# Mutating a minibinder against a CinA family protein

The target is a CinA family protein from Alphaproteobacteria.

Target sequence: MNASVARHAEKVVKEAKARRLTLATVESCTAGSLGLLLADVPGATDVFHGGFIVYTKANKVAAIGVPEALIEAHTAVSREVAEAMARGGIARSPADIAVAITGVAGPEPDEDGNPVGLVHVAAACRDGRMSHVERNFGKRSREENRNLSLEVALDLLEAVMRASEEPRKAG

Starting binder: MSKREVTVEDEDGNEREAELDTDSDSDIVILTLEDDDGREYDLIFPVDPDDPRSSAEWEGKRFFYERD

In silico complex, binder last:
């Protein structure tokens, strides 16, 4: 486990706890590693509800409710599917924020021809707000691509938590 | 701390003013929207040196940020 990523996960858990926000994960190519990173942080019980590993297209449909037509139209490694995964995490958990990761860790492109190193990460908030990032890491090892994907997800969570403070009251 | 005005675009290419916030370890762009009840919501666009584009969405309204 990368020490830098683990330290970043500690920062995310600490920040979520300070803001009284709770998290869920929806993972494909990272195969549960984000959930493990968050769960390993002391005090994670206050923050992390758990997550979903939806490794295959079929399980994205069955377990997290991604519409099959969306995967057919955009492939599983796309903004649309990442956002549907995150939305599914919100719908199927009590979390305030669900973060979803779908991408190609390698060593080969996926069955749809998406290149190694392509990743989409989305974070859905319970109030309906959504943020998304696309990254193209290029050809790297499977482990390296997974670690970079985890860093992107942790960065997105931090960014979204800065905006998840209570909506401002009118005027 | 530094806040300055930047632009985001909706799906049709229409521009909206947003705020670049450089106050923390990572820069973010903040677009403030108002719902039909007058409540204000902040959409967050992460800013990354290696990723020039990000997007955010709320209630079917999507916006894009791209750093030149």
């Amino acid at each position: 486990m990368n020490a830098s990523v683990a330290r970043h996960a500690e920062k995310v858990v600490k920040e979520a706890k300070a803001r009284r926000l709770t998290l869920a994960t929806v993972e494909s190519c990272t195969a549960g590693s984000l959930g493990l990173l968050l769960a390993d942080v002391p005090g994670a019980t206050d923050v992390f509800h758990g997550g979903f590993i939806v490794y295959t297209k079929a399980n994205k449909v069955a377990a997290i409710g991604v519409p099959e037509a969306l995967i057919e139209a955009h492939t599983a490694v796309s903004r649309e599917v990442a956002e549907a995964m995150a939305r599914g995490g919100i719908a199927r958990s009590p979390a305030d924020i669900a973060v979803a990761i779908t991408g190609v860790a390698g060593p080969e492109p996926d069955e749809d021809g998406n290149p190694v190193g392509l990743v989409h990460v989305a974070a859905a908030c319970r109030d309906g707000r959504m943020s998304h990032v696309e990254r193209n890491f290029g050809k790297r090892s499977r482990e390296e691509n997974r670690n970079l994907s985890l860093e992107v997800a942790l960065d997105l969570l931090e960014a979204v938590m800065r905006a998840s403070e209570e909506p401002r009251k009118a005027g | 701390m530094s806040k300055r005005e930047v632009t985001v675009e909706d799906e049709d290419g229409n521009e909206r003013e947003a705020e670049l916030d450089t106050d923390s370890d990572s820069d973010i762009v903040i677009l403030t929207l108002e719902d039909d009840d007058g409540r204000e919501y902040d959409l967050i666009f992460p800013v990354d040196p290696d990723d020039p584009r990000s997007s955010a969405e709320w209630e079917g309204k999507r916006f894009f940020y791209e750093r030149d």

All structures and binding outcomes here come from computational prediction, not from measurement.

## 1. E40Q + A56G

The predicted effect of E40Q + A56G on binding is unfavorable. In the starting binder, E40 forms a salt bridge and backbone pairing with target R168, while A56 only grazes target M130 and S131. The variant cannot be placed reliably. The lost charge or a floppier strand could be responsible. The starting binder remains the template, meaning the best design so far.

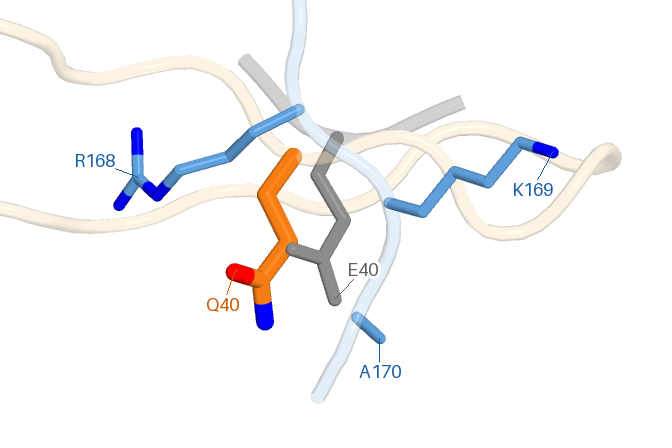
E40Q near target R168, K169 and A170, with the old side chain gray, the new one orange and target residues blue. Here and below, any dashes link polar atoms that lie close in one sampled model; some don't hold up in repeat predictions, and the text doesn't count them.

## 2. P46M + D48N

Once P46M + D48N is made, the binder is predicted to grip far more tightly. M46 keeps proline's packing on target V133 and L156 and also reaches D155. N48 trades a salt bridge with target R135 for a hydrogen bond to the E134 backbone, and removes a negative charge near D155.

Fuller packing and less repulsion plausibly outweigh the lost links from binder residues 24–26 to target K11 and R162, though neither mutation can take sole credit. Both enter the template.

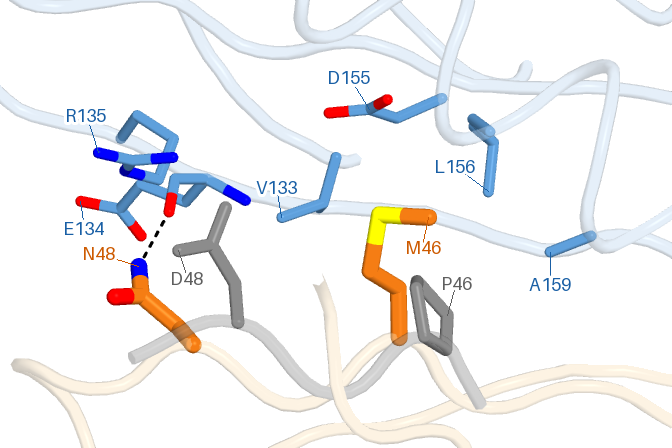
P46M + D48N beside target V133, E134, R135, D155 and L156.

## 3. K3W

Checked in silico, K3W looks like a major downgrade. Neither side chain makes lasting contact with the target here. Binder W58 loses a hydrogen bond to the target D127 backbone, but the contacts don't really explain so large a drop. K3 stays.

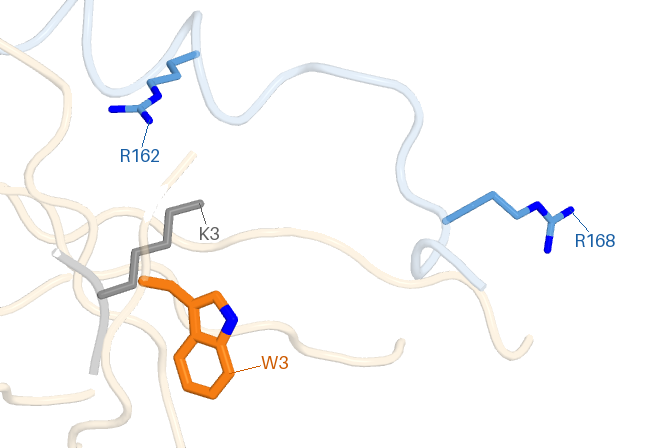
K3W with target R162 and R168.

## 4. S24R

The computed verdict on S24R is an improved binder. S24 has no stable partner in the template, whereas arginine reaches out of the loop to form a salt bridge with target D155. Binder S26 also gains a hydrogen bond to D155. Engaging that acid apparently outweighs sitting near the positive target R162. R24 is carried forward.

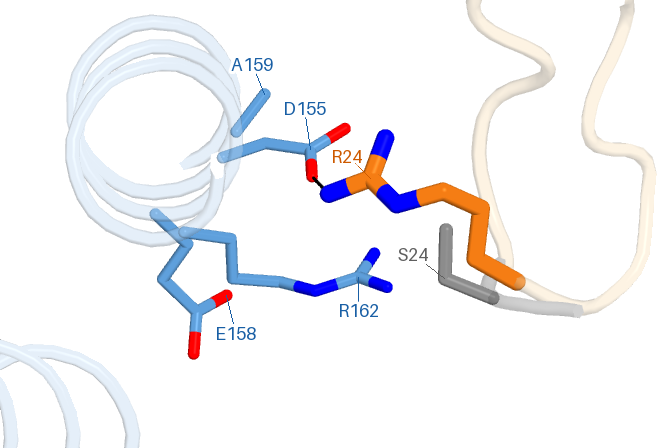
S24R near target D155, E158 and R162.

## 5. Y41R + N48D + E59D

With Y41R + N48D + E59D present, the binder's hold is expected to loosen sharply. R41 adds a salt bridge to target D127, where tyrosine only packed. D48 swaps the hydrogen bond to target E134 for a salt bridge with R135, and D59 loses glutamate's backbone pairing with target G128.

The binder also shifts, and its R24 lets go of target D155. New salt bridges seem not to repay the disrupted fit, and the template stands.

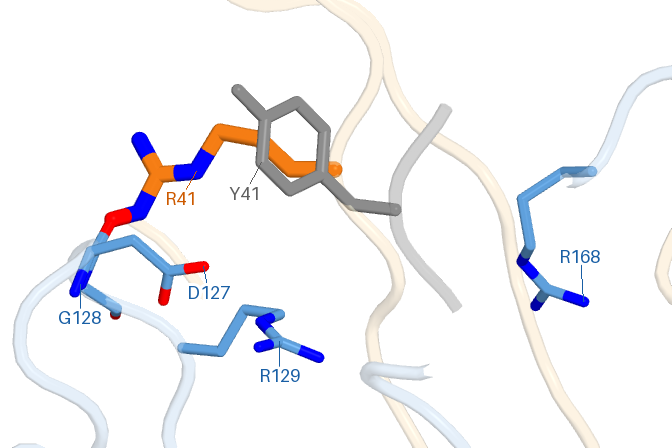
Y41R beside target D127, G128 and R129.

## 6. M46L + E57Y

For M46L + E57Y, the prediction is strongly unfavorable. The template's M46 rests on target V133, D155 and L156, while E57 pairs with target R87 and lies along M130. No trustworthy binding arrangement emerges for the variant. Branched leucine may fit less well than flexible methionine, and tyrosine cannot form the salt bridge, but their effects can't be separated. Neither is kept.

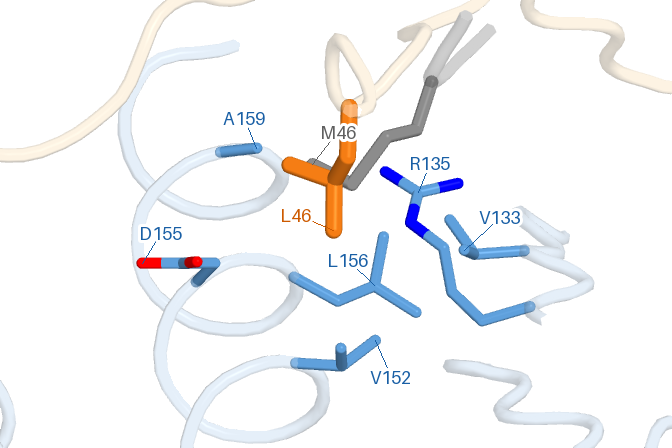
M46L among target V133, D155, L156 and A159.

## 7. E57N + W58V

After E57N + W58V, the modelled grip is much looser than the template's. N57 retains the backbone pairing and packing with target M130 but has no salt bridge to R87. V58 still lies against target G128 and R129, without tryptophan's hydrogen bond to the D127 backbone. Losing these polar anchors is a likely cause, and both mutations are dropped.

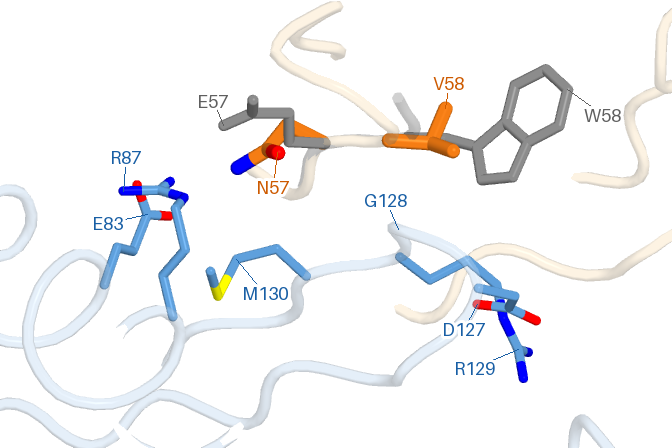
E57N + W58V with target R87, D127, G128, R129 and M130.

## 8. R39G + L43I

In silico, R39G + L43I comes out as a large downgrade. Glycine gives up R39's packing on target R168, while isoleucine packs on target R129 as leucine does. Both positions lie in the binder strand that pairs with the target, so glycine may destabilize it, although an effect of isoleucine's shape can't be excluded. The template is unchanged.

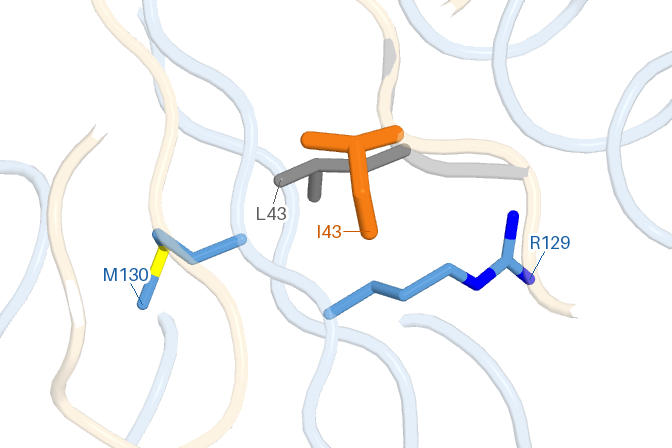
L43I next to target R129 and M130.

## 9. E57D + W58Y

The E57D + W58Y variant is predicted to be a badly impaired binder. Aspartate keeps the charge but is one carbon shorter, and it loses both the salt bridge to target R87 and the backbone pairing with M130. Y58 preserves packing on target G128 and R129 but misses the hydrogen bond to D127. Similar chemistry is apparently not enough without the same geometry. Neither mutation is retained.

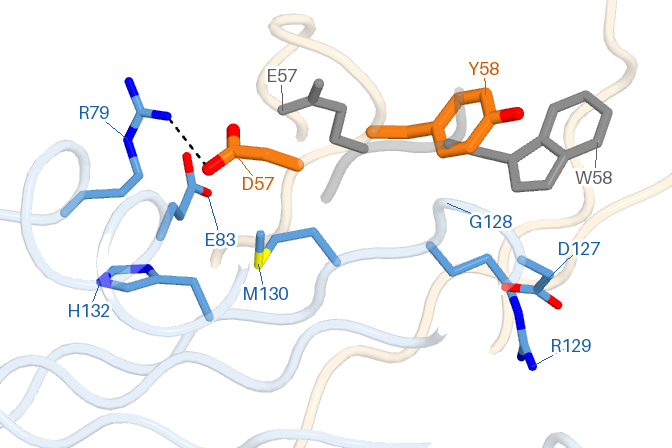
E57D + W58Y near target E83, D127, G128, R129 and M130.

## 10. L43Y + M46Y

Given L43Y + M46Y, the computed hold weakens greatly. L43 normally lies on target R129, and M46 on target V133, D155 and L156. With tyrosines at both sites, the model finds no dependable placement. Rigid rings may be too bulky for this stretch of strand, so the template keeps leucine and methionine.

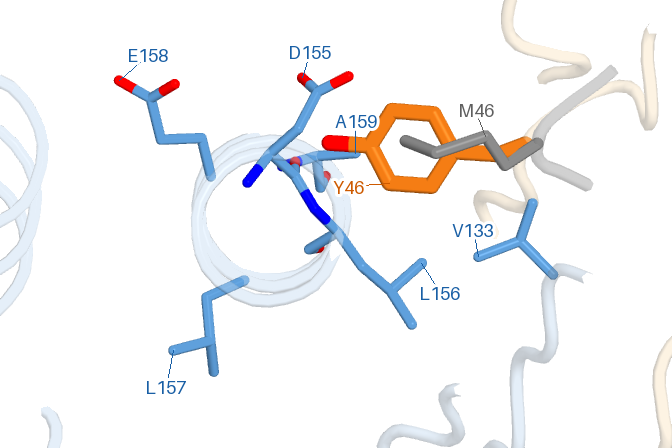
M46Y, with the variant laid onto the template's pose, among target V133, D155, L156 and A159.

## 11. R24D + R39K + W58D

The call on R24D + R39K + W58D is a strongly unfavorable prediction. The mutations replace R24's salt bridge partner role at target D155, R39's packing on target R168, and W58's contacts with target D127–R129. The variant's position on the target is uncertain. Putting acids near D155 and D127 could cause repulsion, on top of removing a large ring. None is adopted.

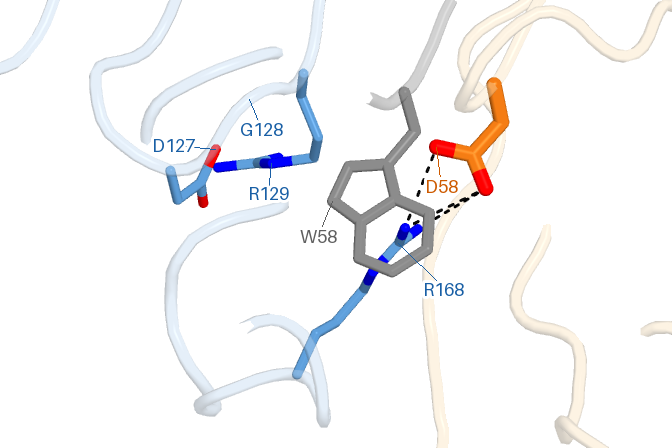
W58D beside target D127, G128 and R129.

## 12. E59Y

With E59Y, the binder is expected to grip about as tightly as the template. Tyrosine keeps the backbone pairing with target G128, adds packing on D127 and G128, and hydrogen-bonds to the D127 backbone. The extra contacts bring no clear gain, suggesting that this loop position contributes mainly through its backbone. E59 stays.

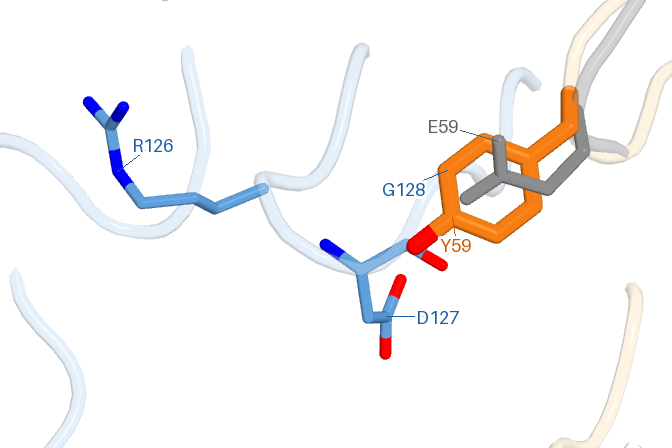
E59Y near target R126, D127 and G128.

## 13. I44V + A56G + E57K

Run through the model, I44V + A56G + E57K looks like a severe downgrade. V44 keeps isoleucine's contacts with target S131, A159 and A163, and G56, like alanine, only brushes target M130. K57 turns the attraction to target R87 into a like-charge encounter, and binder W58 and E59 lose their hydrogen bonds to target D127 and G128. The charge reversal is a natural suspect, but it isn't isolated. The template stands.

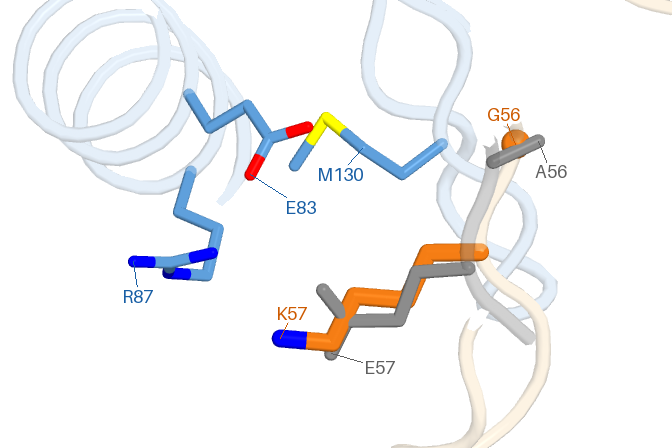
E57K + A56G with target E83, R87 and M130.

## 14. E40K + V47I + D68R

For E40K + V47I + D68R, the modelled verdict is an improved binder. E40 no longer has a steady partner in this template, and lysine just skims target P167. V47 hardly meets target R135, whereas I47 forms a backbone hydrogen bond with it. Position 68 makes no persistent contact either way.

The new bond may extend the strand pairing, and the binder's reduced negative charge could also matter. All three mutations join the template.

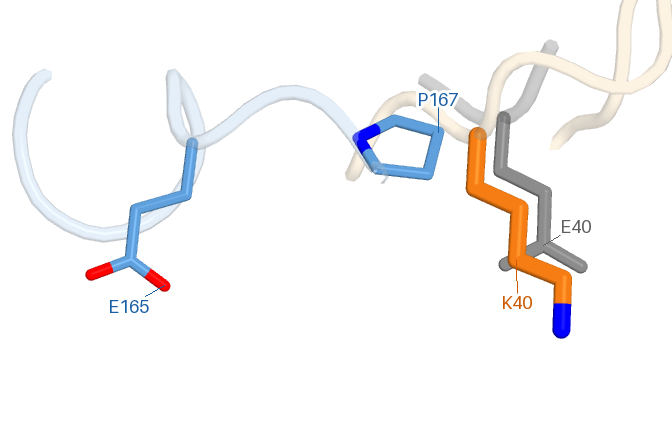
E40K near target E165 and P167.

## 15. E57G

If E57G is present, the predicted hold slackens dramatically. Glycine keeps the backbone pairing with target M130 but loses the packing on it and the salt bridge to R87. Farther away, binder R24 releases target D155 and I47 releases R135. This lone mutation suggests that the glutamate side chain helps seat the whole binder, though glycine's flexibility may add to the loss. E57 remains.

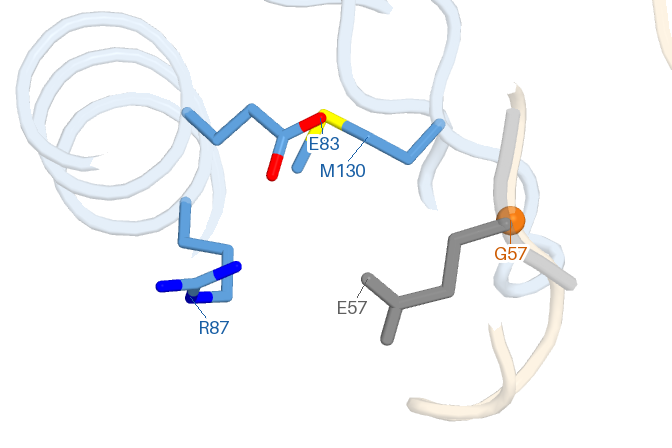
E57G with target E83, R87 and M130.

## 16. I28F + I30F + D42E

I28F + I30F + D42E is computed to be very unfavorable for binding. The isoleucines only graze target A159 and R162, while F28 packs on A159 and F30 on A163. E42 keeps aspartate's contacts with target R129 and A163, but binder R24 loses its salt bridge to target D155. The added bulk may nudge the binder away from this helix. These mutations are left out.

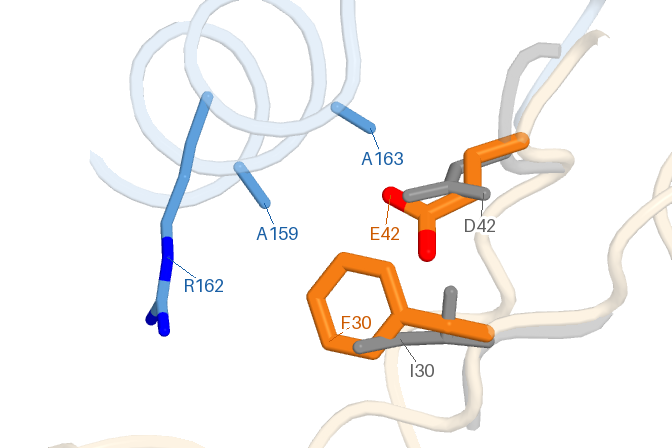
D42E + I30F against target A159, R162 and A163.

## What this target wants

The best design is variant 14, carrying S24R + E40K + P46M + V47I + D48N + D68R. It is predicted to bind far better than the starting binder, with a confidently modelled interface.

Final binder: MSKREVTVEDEDGNEREAELDTDRDSDIVILTLEDDDGRKYDLIFMINPDDPRSSAEWEGKRFFYERR

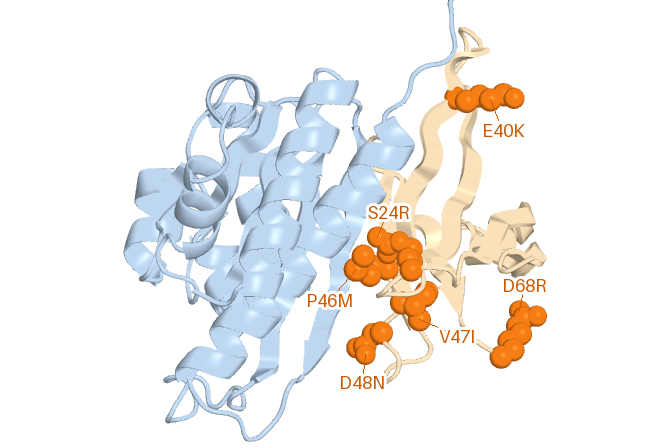
The final complex, with the target pale blue, the binder pale orange and side chains that differ from the start as orange spheres.

The predictions favor a binder that hydrogen-bonds along the target's G128–R135 strand, using the backbones of D42, I44, I47, E57 and E59, with N48 bonding to target E134. The packing comes from moderately sized hydrophobic side chains: binder L43 on target R129, I44 on A159, V160 and A163, and flexible M46 between V133 and L156.

The favored charges are a long positive side chain at binder position 24, facing target D155, and glutamate at 57, reaching target R87. Every variant replacing E57 fares far worse. Tryptophan is preferred at 58, where it both packs and hydrogen-bonds, and neutral asparagine at 48, although neither position is tested alone. Position 59 accepts either glutamate or tyrosine.

The models argue against tryptophan at binder position 3 and, with less certainty about individual mutations, against extra acids near target D155, glycines in the interface strands, and aromatic rings at 28, 30, 43 and 46. An added contact is not enough by itself, particularly when the links to target R87 or D155 are lost.